# Editing a nanobody against a glycosyl transferase domain

The target is a glycosyl transferase family 28 C-terminal domain-containing protein from the Terrabacteria group.

Target sequence: MILVLLGTQNNSFHRLLEEVEKNIKNKTIQEEVIVQAGYTKFESKNMKIIDLMSKEELAEYQDKASLIITHGGVGSIISSIEKGKKVIAVPRKHEYGEHVNNHQIQIIKDFTDKGYIIGIENVEDLHDAIIKSKTFEPIKYQPNNSKMLKIIENFIENI

Starting nanobody, numbered sequentially along the chain: EVQLVESGGGLVQPGGSLRLSCAASGRISSIFAVGWFRQAPGQEREFVALIQWRGDATDYSDSAKGRFTISRDNAKNTVYLQMNSLKPEDTGVYFCAAVLVNTVRFDYWGQGTQVTVSS

Co-folded model of the target and the binder:
Amino acid sequence: MILVLLGTQNNSFHRLLEEVEKNIKNKTIQEEVIVQAGYTKFESKNMKIIDLMSKEELAEYQDKASLIITHGGVGSIISSIEKGKKVIAVPRKHEYGEHVNNHQIQIIKDFTDKGYIIGIENVEDLHDAIIKSKTFEPIKYQPNNSKMLKIIENFIENI
Amino acid sequence: EVQLVESGGGLVQPGGSLRLSCAASGRISSIFAVGWFRQAPGQEREFVALIQWRGDATDYSDSAKGRFTISRDNAKNTVYLQMNSLKPEDTGVYFCAAVLVNTVRFDYWGQGTQVTVSS
Repeated sequence: MILVLLGTQNNSFHRLLEEVEKNIKNKTIQEEVIVQAGYTKFESKNMKIIDLMSKEELAEYQDKASLIITHGGVGSIISSIEKGKKVIAVPRKHEYGEHVNNHQIQIIKDFTDKGYIIGIENVEDLHDAIIKSKTFEPIKYQPNNSKMLKIIENFIENI
Repeated sequence: EVQLVESGGGLVQPGGSLRLSCAASGRISSIFAVGWFRQAPGQEREFVALIQWRGDATDYSDSAKGRFTISRDNAKNTVYLQMNSLKPEDTGVYFCAAVLVNTVRFDYWGQGTQVTVSS
């Protein structure tokens, strides 16, 4: 199954779910899709939309996922790659009212440059990202991995 | 920068076989993966199969599994799609496309080769 994480921010990320829907309809996605929607309102017969998940429910879905499509929240990215999951990350953008700023763009770029995830900036690239993910081999997260520590340190220093 | 040329399309009866070829040239060291896509008239282009350029990982669409095999000849820089048990619904223009190591989009496309499955 594919897990989609929008996080729990108040702002809507409707654009991402619209793009996921397109990829279900054109059969690029042929697996079950489960969504942590948070405060995003979206109606679909093609996805299982769950508003809020407990910490335990989220971990269970992450364990079952073959692919995780997530917003650019550091928590969502780290918890997914810690489980060795393939991750596509899509930034919430200020210009669409999705976030208070554009910091997710840099977060996604940092993880992408280190080889942990497939980062995209534009939702239209989700189609190609899903296809690329089928043979993508992410660098494994290790508790003492200096690349991961530098990403976390860099993010903390730039807050 | 990367050029791709397809060949091997044609007319075949249902149940028949074809082998498509995708010859790559130019800056091929930058390629991450090569995929096959197909498009029937009036339909959107769809994914068929994918192979890593520097590895053996492959993947297939549900419609291709069990009937199609993607492979690569490193000496010829050529990717193949062996299509067996062809059905009329396999009719369309077949494209190969490449995605690079440092990008996400399949930016390099061949011109396409026609496959027609008809009695």

Every structure and binding outcome here comes from computation, and nothing has been measured.

## Trial 1

Ala33 in CDR1 grazes target Thr135, Asp59 in CDR2 forms a salt bridge with target Lys134, and the backbone of Leu100 in CDR3 hydrogen-bonds to target Lys132. What does Ala33Tyr + Asp59Gln + Leu100Gln do?

Prediction: The variant ranks far below the parent sequence (the best design so far), with no reliable binding pose. Added bulk or lost charge could be responsible. The parent sequence stays until a variant beats it.

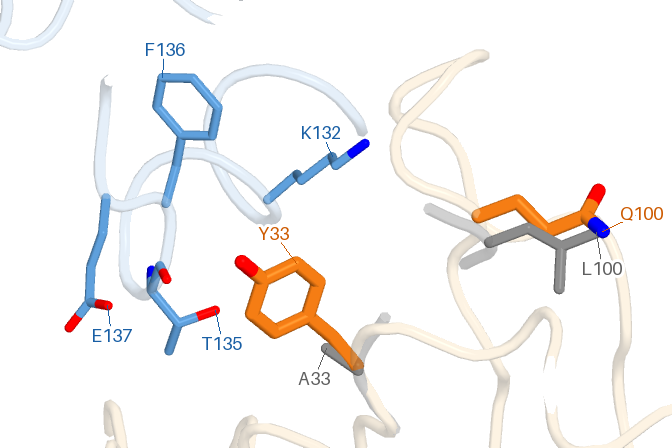
Ala33Tyr + Leu100Gln on the parent pose near target Lys132 and Thr135, with old side chains gray, new ones orange and target residues blue. Here and below, any dashes link polar atoms that lie close in one sampled model; some don't hold up in repeat predictions, and the text doesn't count them.

## Trial 2

Phe106 in CDR3 rests against target Asp128 and Ile131, and its backbone hydrogen-bonds to that aspartate. How does Phe106Asn fare?

Prediction: Predicted affinity decreases sharply, and the pose is uncertain. A small polar amide probably cannot replace the ring against the hydrophobic isoleucine.

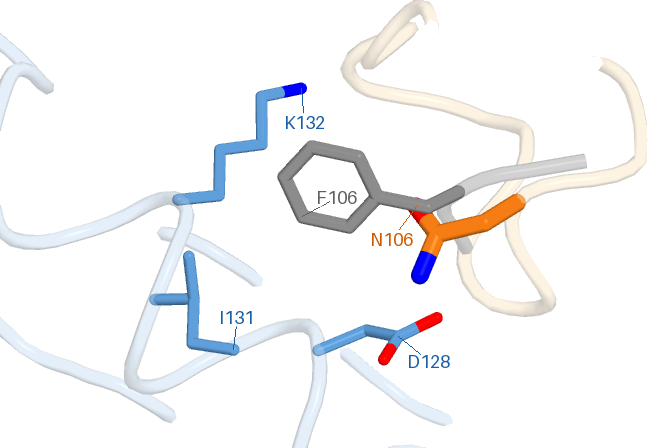
Phe106Asn overlaid on the parent pose, with target Asp128 and Ile131.

## Trial 3

What if Phe106Leu puts an aliphatic side chain against target Asp128 and Ile131?

Prediction: Predicted binding is again greatly reduced, without a dependable pose. Hydrophobicity alone seems insufficient, so the ring's size or flat shape may matter.

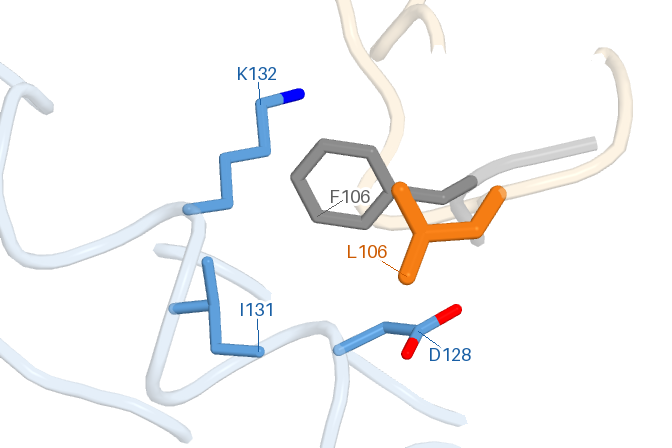
Phe106Leu overlaid on the parent pose, with target Asp128 and Ile131.

## Trial 4

In CDR2, Gln52 touches target Thr135 and hydrogen-bonds to its backbone, while Thr58 only brushes it. Val104 in CDR3 nestles against target Ile120, Asp128 and Ala129. What follows from Gln52Thr + Thr58Ser + Val104Asn?

Prediction: The design ranks much lower and cannot be placed with confidence. Shortening residue 52 or making residue 104 polar could each be costly.

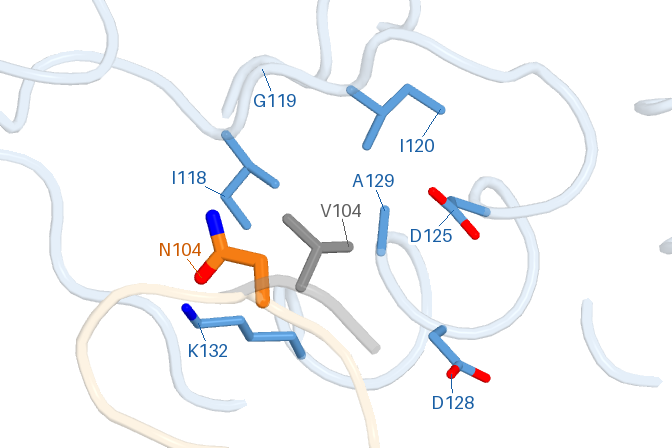
Val104Asn on the parent pose, among target Ile120, Asp128 and Ala129.

## Trial 5

Ala33 makes only marginal contact with target Thr135. What does Ala33Tyr do alone?

Prediction: The modelled interaction gets much weaker, with no trustworthy pose. This edit could account for trial 1 by itself, perhaps because the ring has too little room.

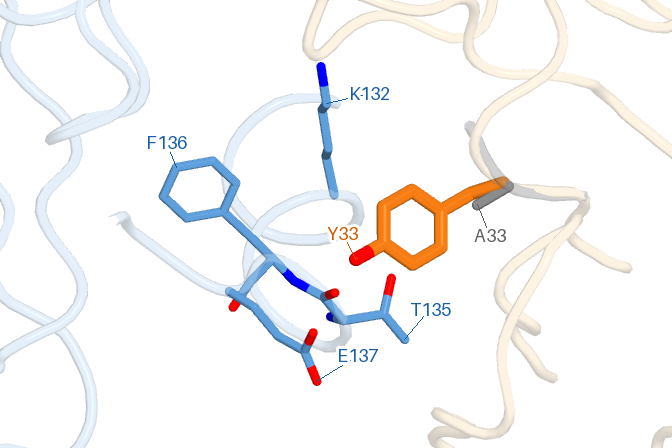
Ala33Tyr on the parent pose, near target Lys132, Thr135 and Phe136.

## Trial 6

Leu50 in CDR2 lies against target Ile131 and Thr135. What is the effect of Leu50Ser?

Prediction: Predicted binding is improved, and this variant becomes the parent sequence. Ser50 hardly reaches target Thr135, so the contacts do not explain the gain. A smaller side chain may let its neighbors settle more comfortably.

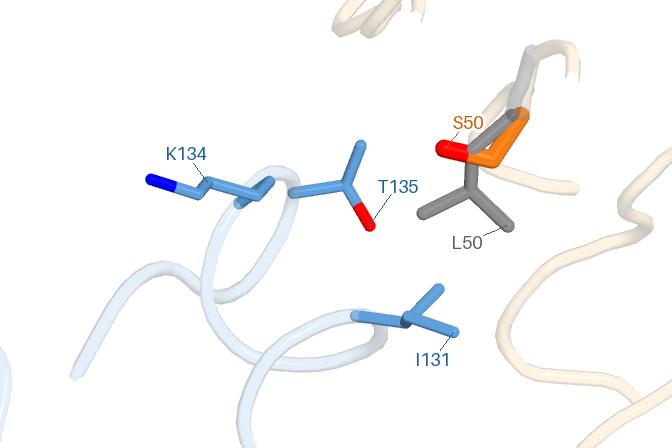
Leu50Ser beside target Ile131, Lys134 and Thr135.

## Trial 7

Arg105 in CDR3 leans on target Asp125 and forms a salt bridge with it. How does Arg105Ile compare?

Prediction: The edit is expected to reduce affinity greatly, and no convincing pose emerges. Isoleucine offers the carboxylate neither a charge nor a hydrogen bond, a likely cause.

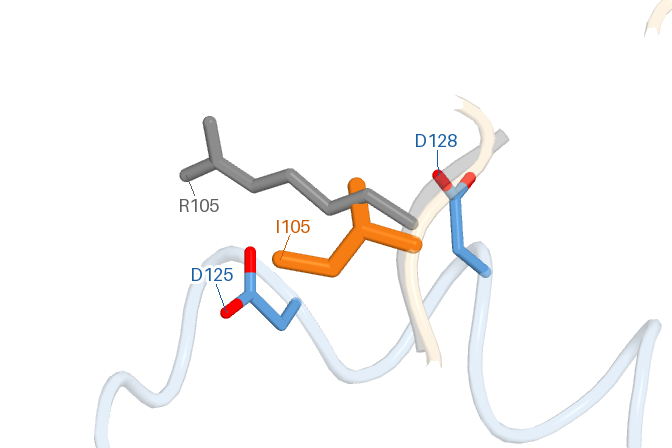
Arg105Ile on the parent pose, facing target Asp125 and Asp128.

## Trial 8

Ala33 skims target Thr135, and Phe106 covers target Asp128 and Ile131. What happens with Ala33Val + Phe106Asp?

Prediction: Predicted affinity decreases steeply, leaving the pose unresolved. Losing the ring and placing a negative charge near target Asp128 are plausible causes, although valine may contribute.

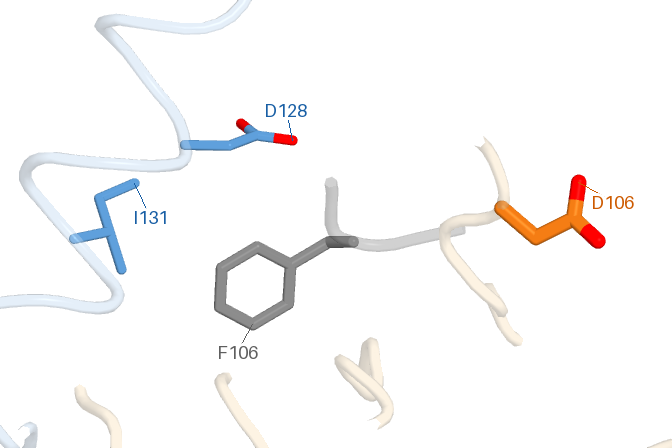
Phe106Asp on the parent pose, next to target Asp128 and Ile131.

## Trial 9

Phe32 in CDR1 contacts target Lys132, Thr135 and Phe136, while Arg105 pairs with target Asp125. Where does Phe32Tyr + Arg105Lys rank?

Prediction: It ranks far lower. Tyr32 trades packing on target Thr135 for hydrogen bonds to the target backbone at Thr135 and Glu137, and Lys105 keeps the salt bridge. These contacts offer no clear explanation for the drop.

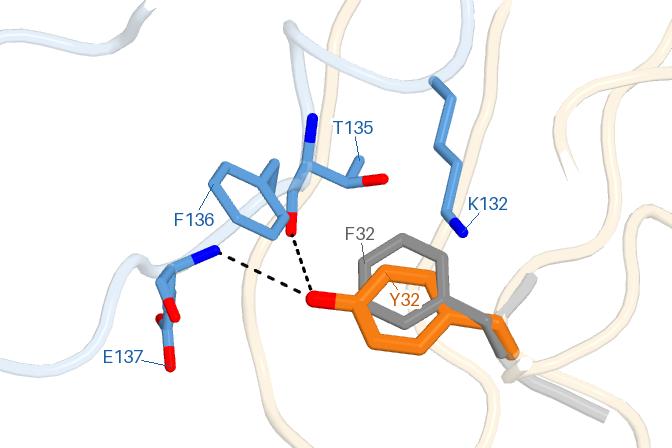
Phe32Tyr with target Lys132, Thr135, Phe136 and Glu137.

## Trial 10

Phe32 sits against target Lys132, Thr135 and Phe136, and Ala57 in CDR2 also touches that threonine. What does Phe32His + Ala57Ser bring?

Prediction: The modelled interaction gets stronger, and both edits join the parent sequence. His32 leaves target Phe136 but hydrogen-bonds to the backbone and side chain of target Thr135, which Ser57 still touches. Elsewhere, Gln52 gains a hydrogen bond to target Glu137, and Val104 reaches target Ile118. A compact polar ring may suit the threonine, but neither edit is tested alone.

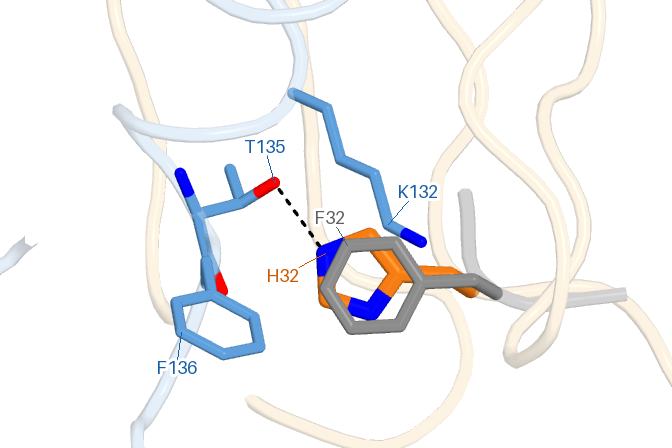
Phe32His with target Lys132, Thr135 and Phe136.

## Trial 11

The backbones of Leu100 and Phe106 hydrogen-bond to target Lys132 and Asp128, respectively. Phe106 also covers target Ile131, and Val104 meets target Ile118, Ile120, Asp128 and Ala129. How does Leu100Gln + Val104Lys + Phe106Tyr fare?

Prediction: Predicted binding is heavily reduced, with no reliable pose. A long, charged lysine in valine's largely hydrophobic niche is one suspect among the three edits.

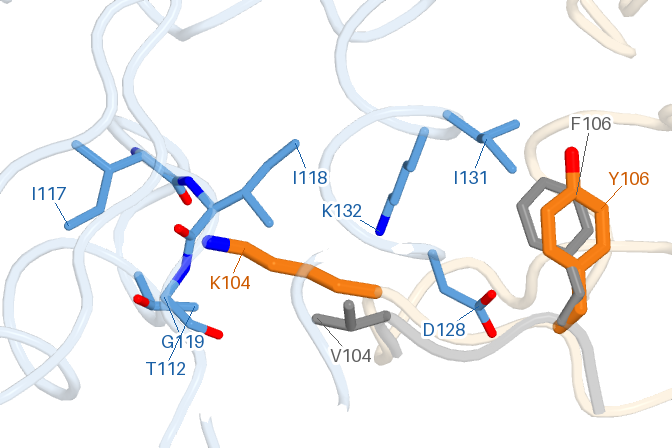
Val104Lys + Phe106Tyr on the parent pose, near target Ile118, Asp128 and Ile131.

## Trial 12

Arg105 makes its salt bridge with target Asp125. What does Arg105His change?

Prediction: Predicted affinity decreases substantially. His105 touches and hydrogen-bonds to target Asp125 and Asp128, but the shorter, mostly neutral side chain apparently cannot make up for the salt bridge. Three other contacts disappear: Gln52 to target Glu137, Val104 to target Ile118, and a backbone hydrogen bond from framework Asp62 to target Gln30.

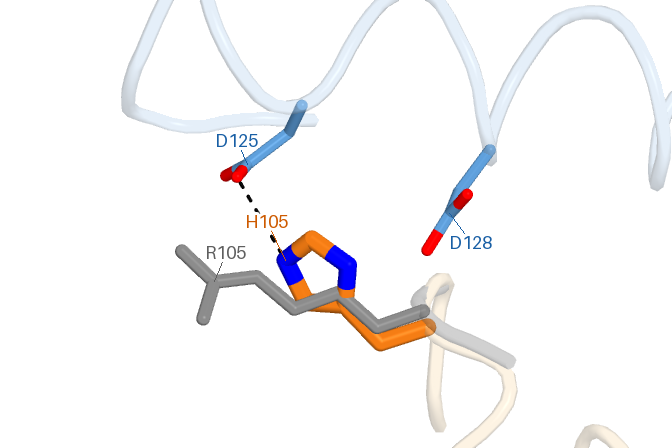
Arg105His with target Asp125 and Asp128.

## Trial 13

His32 touches target Lys132 and Thr135 and hydrogen-bonds to the threonine's backbone and side chain. What is the result of His32Tyr?

Prediction: This single edit ranks far lower. Tyr32 reaches target Phe136 and bonds to the target backbone at Thr135 and Glu137, but loses the bond to the threonine side chain. The same three outlying contacts vanish as in trial 12, suggesting that the longer side chain shifts the fit.

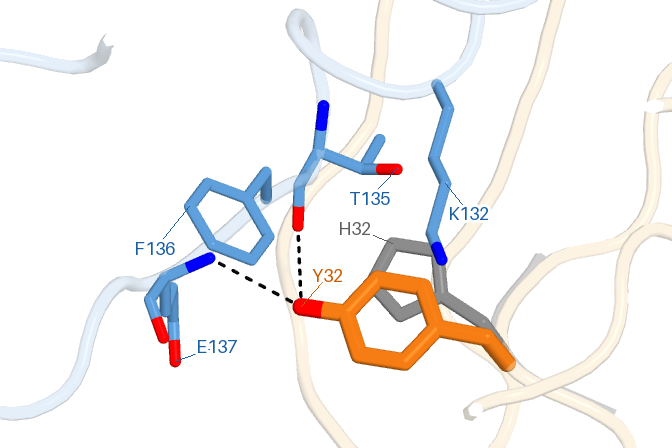
His32Tyr with target Lys132, Thr135, Phe136 and Glu137.

## Trial 14

Gln52 hydrogen-bonds to target Glu137 and the backbone of target Thr135, and both it and Ser57 touch that threonine. Asp59 now merely rests on target Lys134. What does Gln52Arg + Ser57Asp + Asp59Ala do?

Prediction: The combination is expected to enhance affinity and becomes the parent sequence. Arg52 exchanges the hydrogen bonds for a salt bridge with target Glu137. Ala59 still touches target Lys134, now joined by framework Phe47. The salt bridge may outweigh repulsion between Asp57 and the same glutamate, though no edit is isolated.

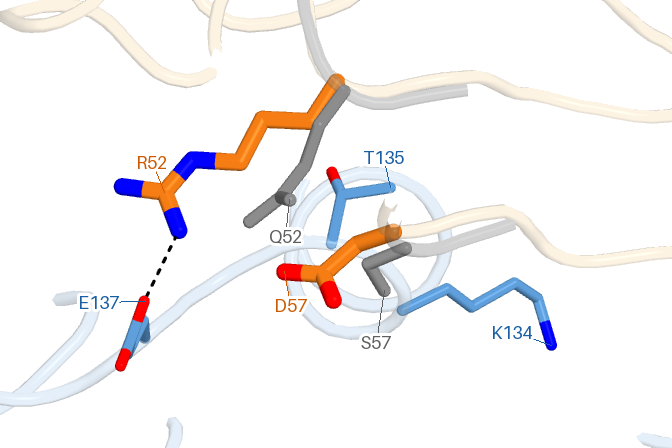
Gln52Arg + Ser57Asp with target Lys134, Thr135 and Glu137.

## Trial 15

His32 hydrogen-bonds to target Thr135, Ala33 grazes it, and Arg105 pairs with target Asp125. How does His32Tyr + Ala33Asp + Arg105Lys compare?

Prediction: The modelled interaction becomes far weaker. Asp33 gains a hydrogen bond to target Thr135, but Tyr32 bonds to the backbone of target Glu137 instead, and Lys105 forms no salt bridge. Given trial 13, tyrosine could be enough to explain the loss.

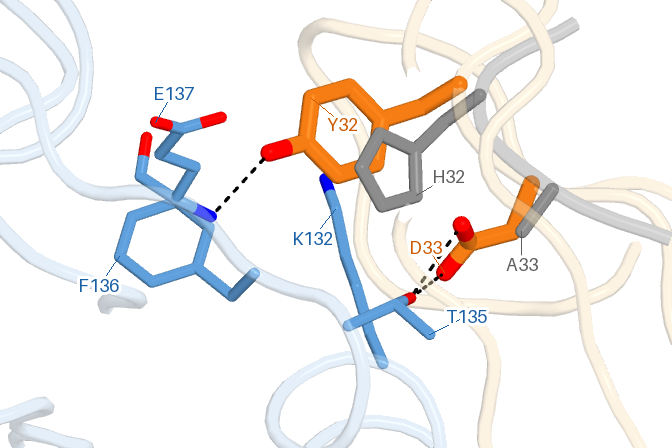
His32Tyr + Ala33Asp with target Lys132, Thr135, Phe136 and Glu137.

## Trial 16

What happens when Arg105Tyr replaces the salt-bridge partner of target Asp125?

Prediction: Predicted binding is severely reduced, and the pose is in doubt. Like isoleucine and histidine, tyrosine lacks a dependable positive charge, which this acidic patch seems to need.

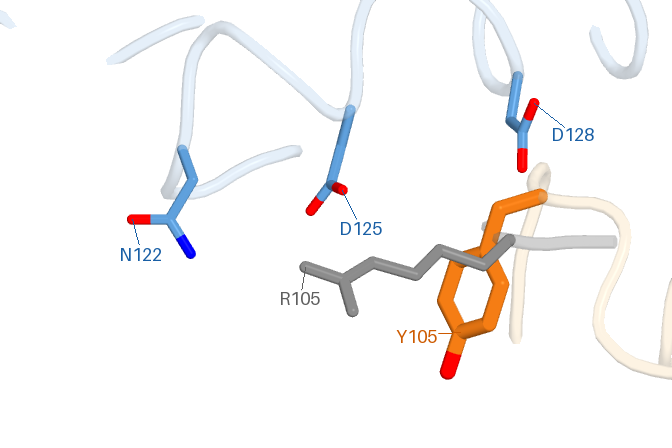
Arg105Tyr on the parent pose, near target Asn122, Asp125 and Asp128.

## Trial 17

His32 bonds to target Thr135, Ala59 touches target Lys134, and Arg105 pairs with target Asp125. What comes of His32Tyr + Ala59Asp + Arg105Lys?

Prediction: The variant ranks much lower. Tyr32 again bonds to the backbone of target Glu137 rather than to target Thr135. Lys105 keeps its salt bridge, but Asp59 makes none. Phe47 loses target Lys134, and Asp62 loses its hydrogen bond to target Gln30. Tyrosine is the likeliest cause; lysine, never tested without it, cannot be judged separately.

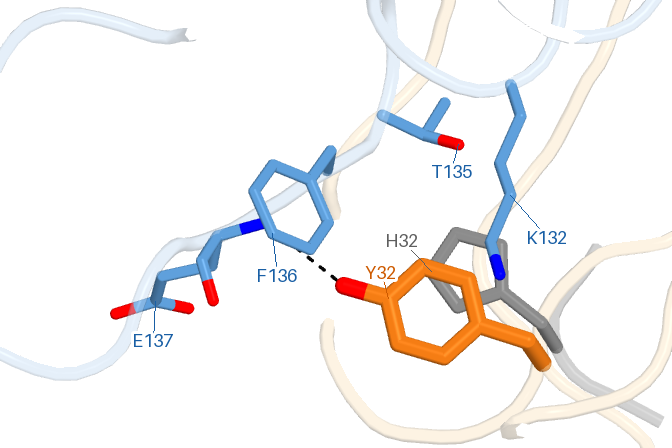
His32Tyr beside target Lys132, Thr135, Phe136 and Glu137.

## Trial 18

Phe106 lies against target Asp128 and Ile131, with a backbone hydrogen bond to the aspartate. What does Phe106Trp do?

Prediction: Predicted binding is essentially unchanged, so the parent sequence keeps phenylalanine. Trp106 retains those contacts and adds a hydrogen bond to the backbone of target Asp128. A broad aromatic face appears to matter more than the extra bond.

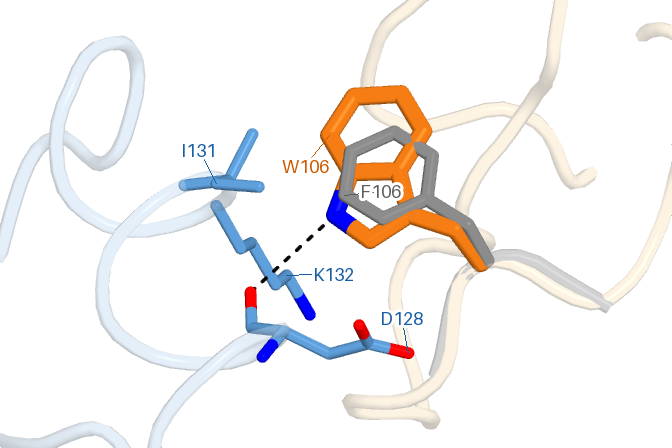
Phe106Trp with target Asp128, Ile131 and Lys132.

## The resulting design

The best design comes from trial 14 and carries Phe32His + Leu50Ser + Gln52Arg + Ala57Asp + Asp59Ala. It ranks far higher than the start, with a confidently predicted interface.

Final sequence: EVQLVESGGGLVQPGGSLRLSCAASGRISSIHAVGWFRQAPGQEREFVASIRWRGDDTAYSDSAKGRFTISRDNAKNTVYLQMNSLKPEDTGVYFCAAVLVNTVRFDYWGQGTQVTVSS

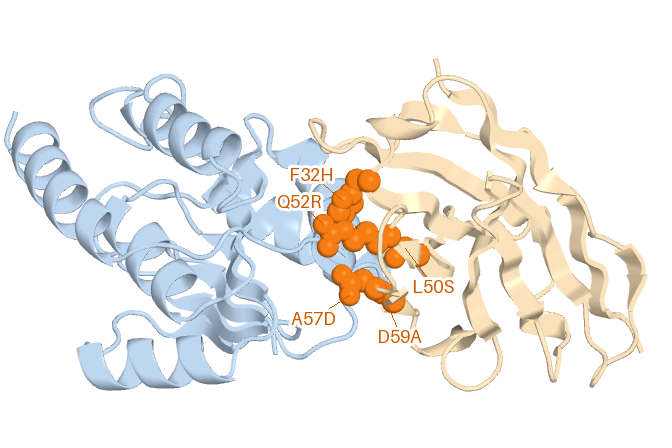
The final complex, with the target pale blue, the binder pale orange and side chains that differ from the start as orange spheres.

## What this target wants from a binder

In CDR3, the predictions favor a large aromatic residue, phenylalanine or tryptophan, at position 106 against target Asp128 and Ile131, and arginine at 105 opposite target Asp125. Val104 fits against target Ile120 and Ala129, and its polar replacements fare poorly, though only in combined edits. The backbones of binder residues 100, 101 and 103 hydrogen-bond to target Lys132, so the loop's shape is probably worth preserving, as is the packing of framework Phe37 and Phe47 on target Ile131.

In CDR1 and CDR2, the predictions favor histidine at 32 for hydrogen bonding to target Thr135, alanine at 33 and a small serine at 50. Arg52, paired with target Glu137, is favored as a set with Asp57 and Ala59.

The predictions argue against tyrosine at binder positions 32 and 33, uncharged residues at 105 and smaller, nonaromatic residues at 106. Extra hydrogen bonds alone do not assure better predicted binding.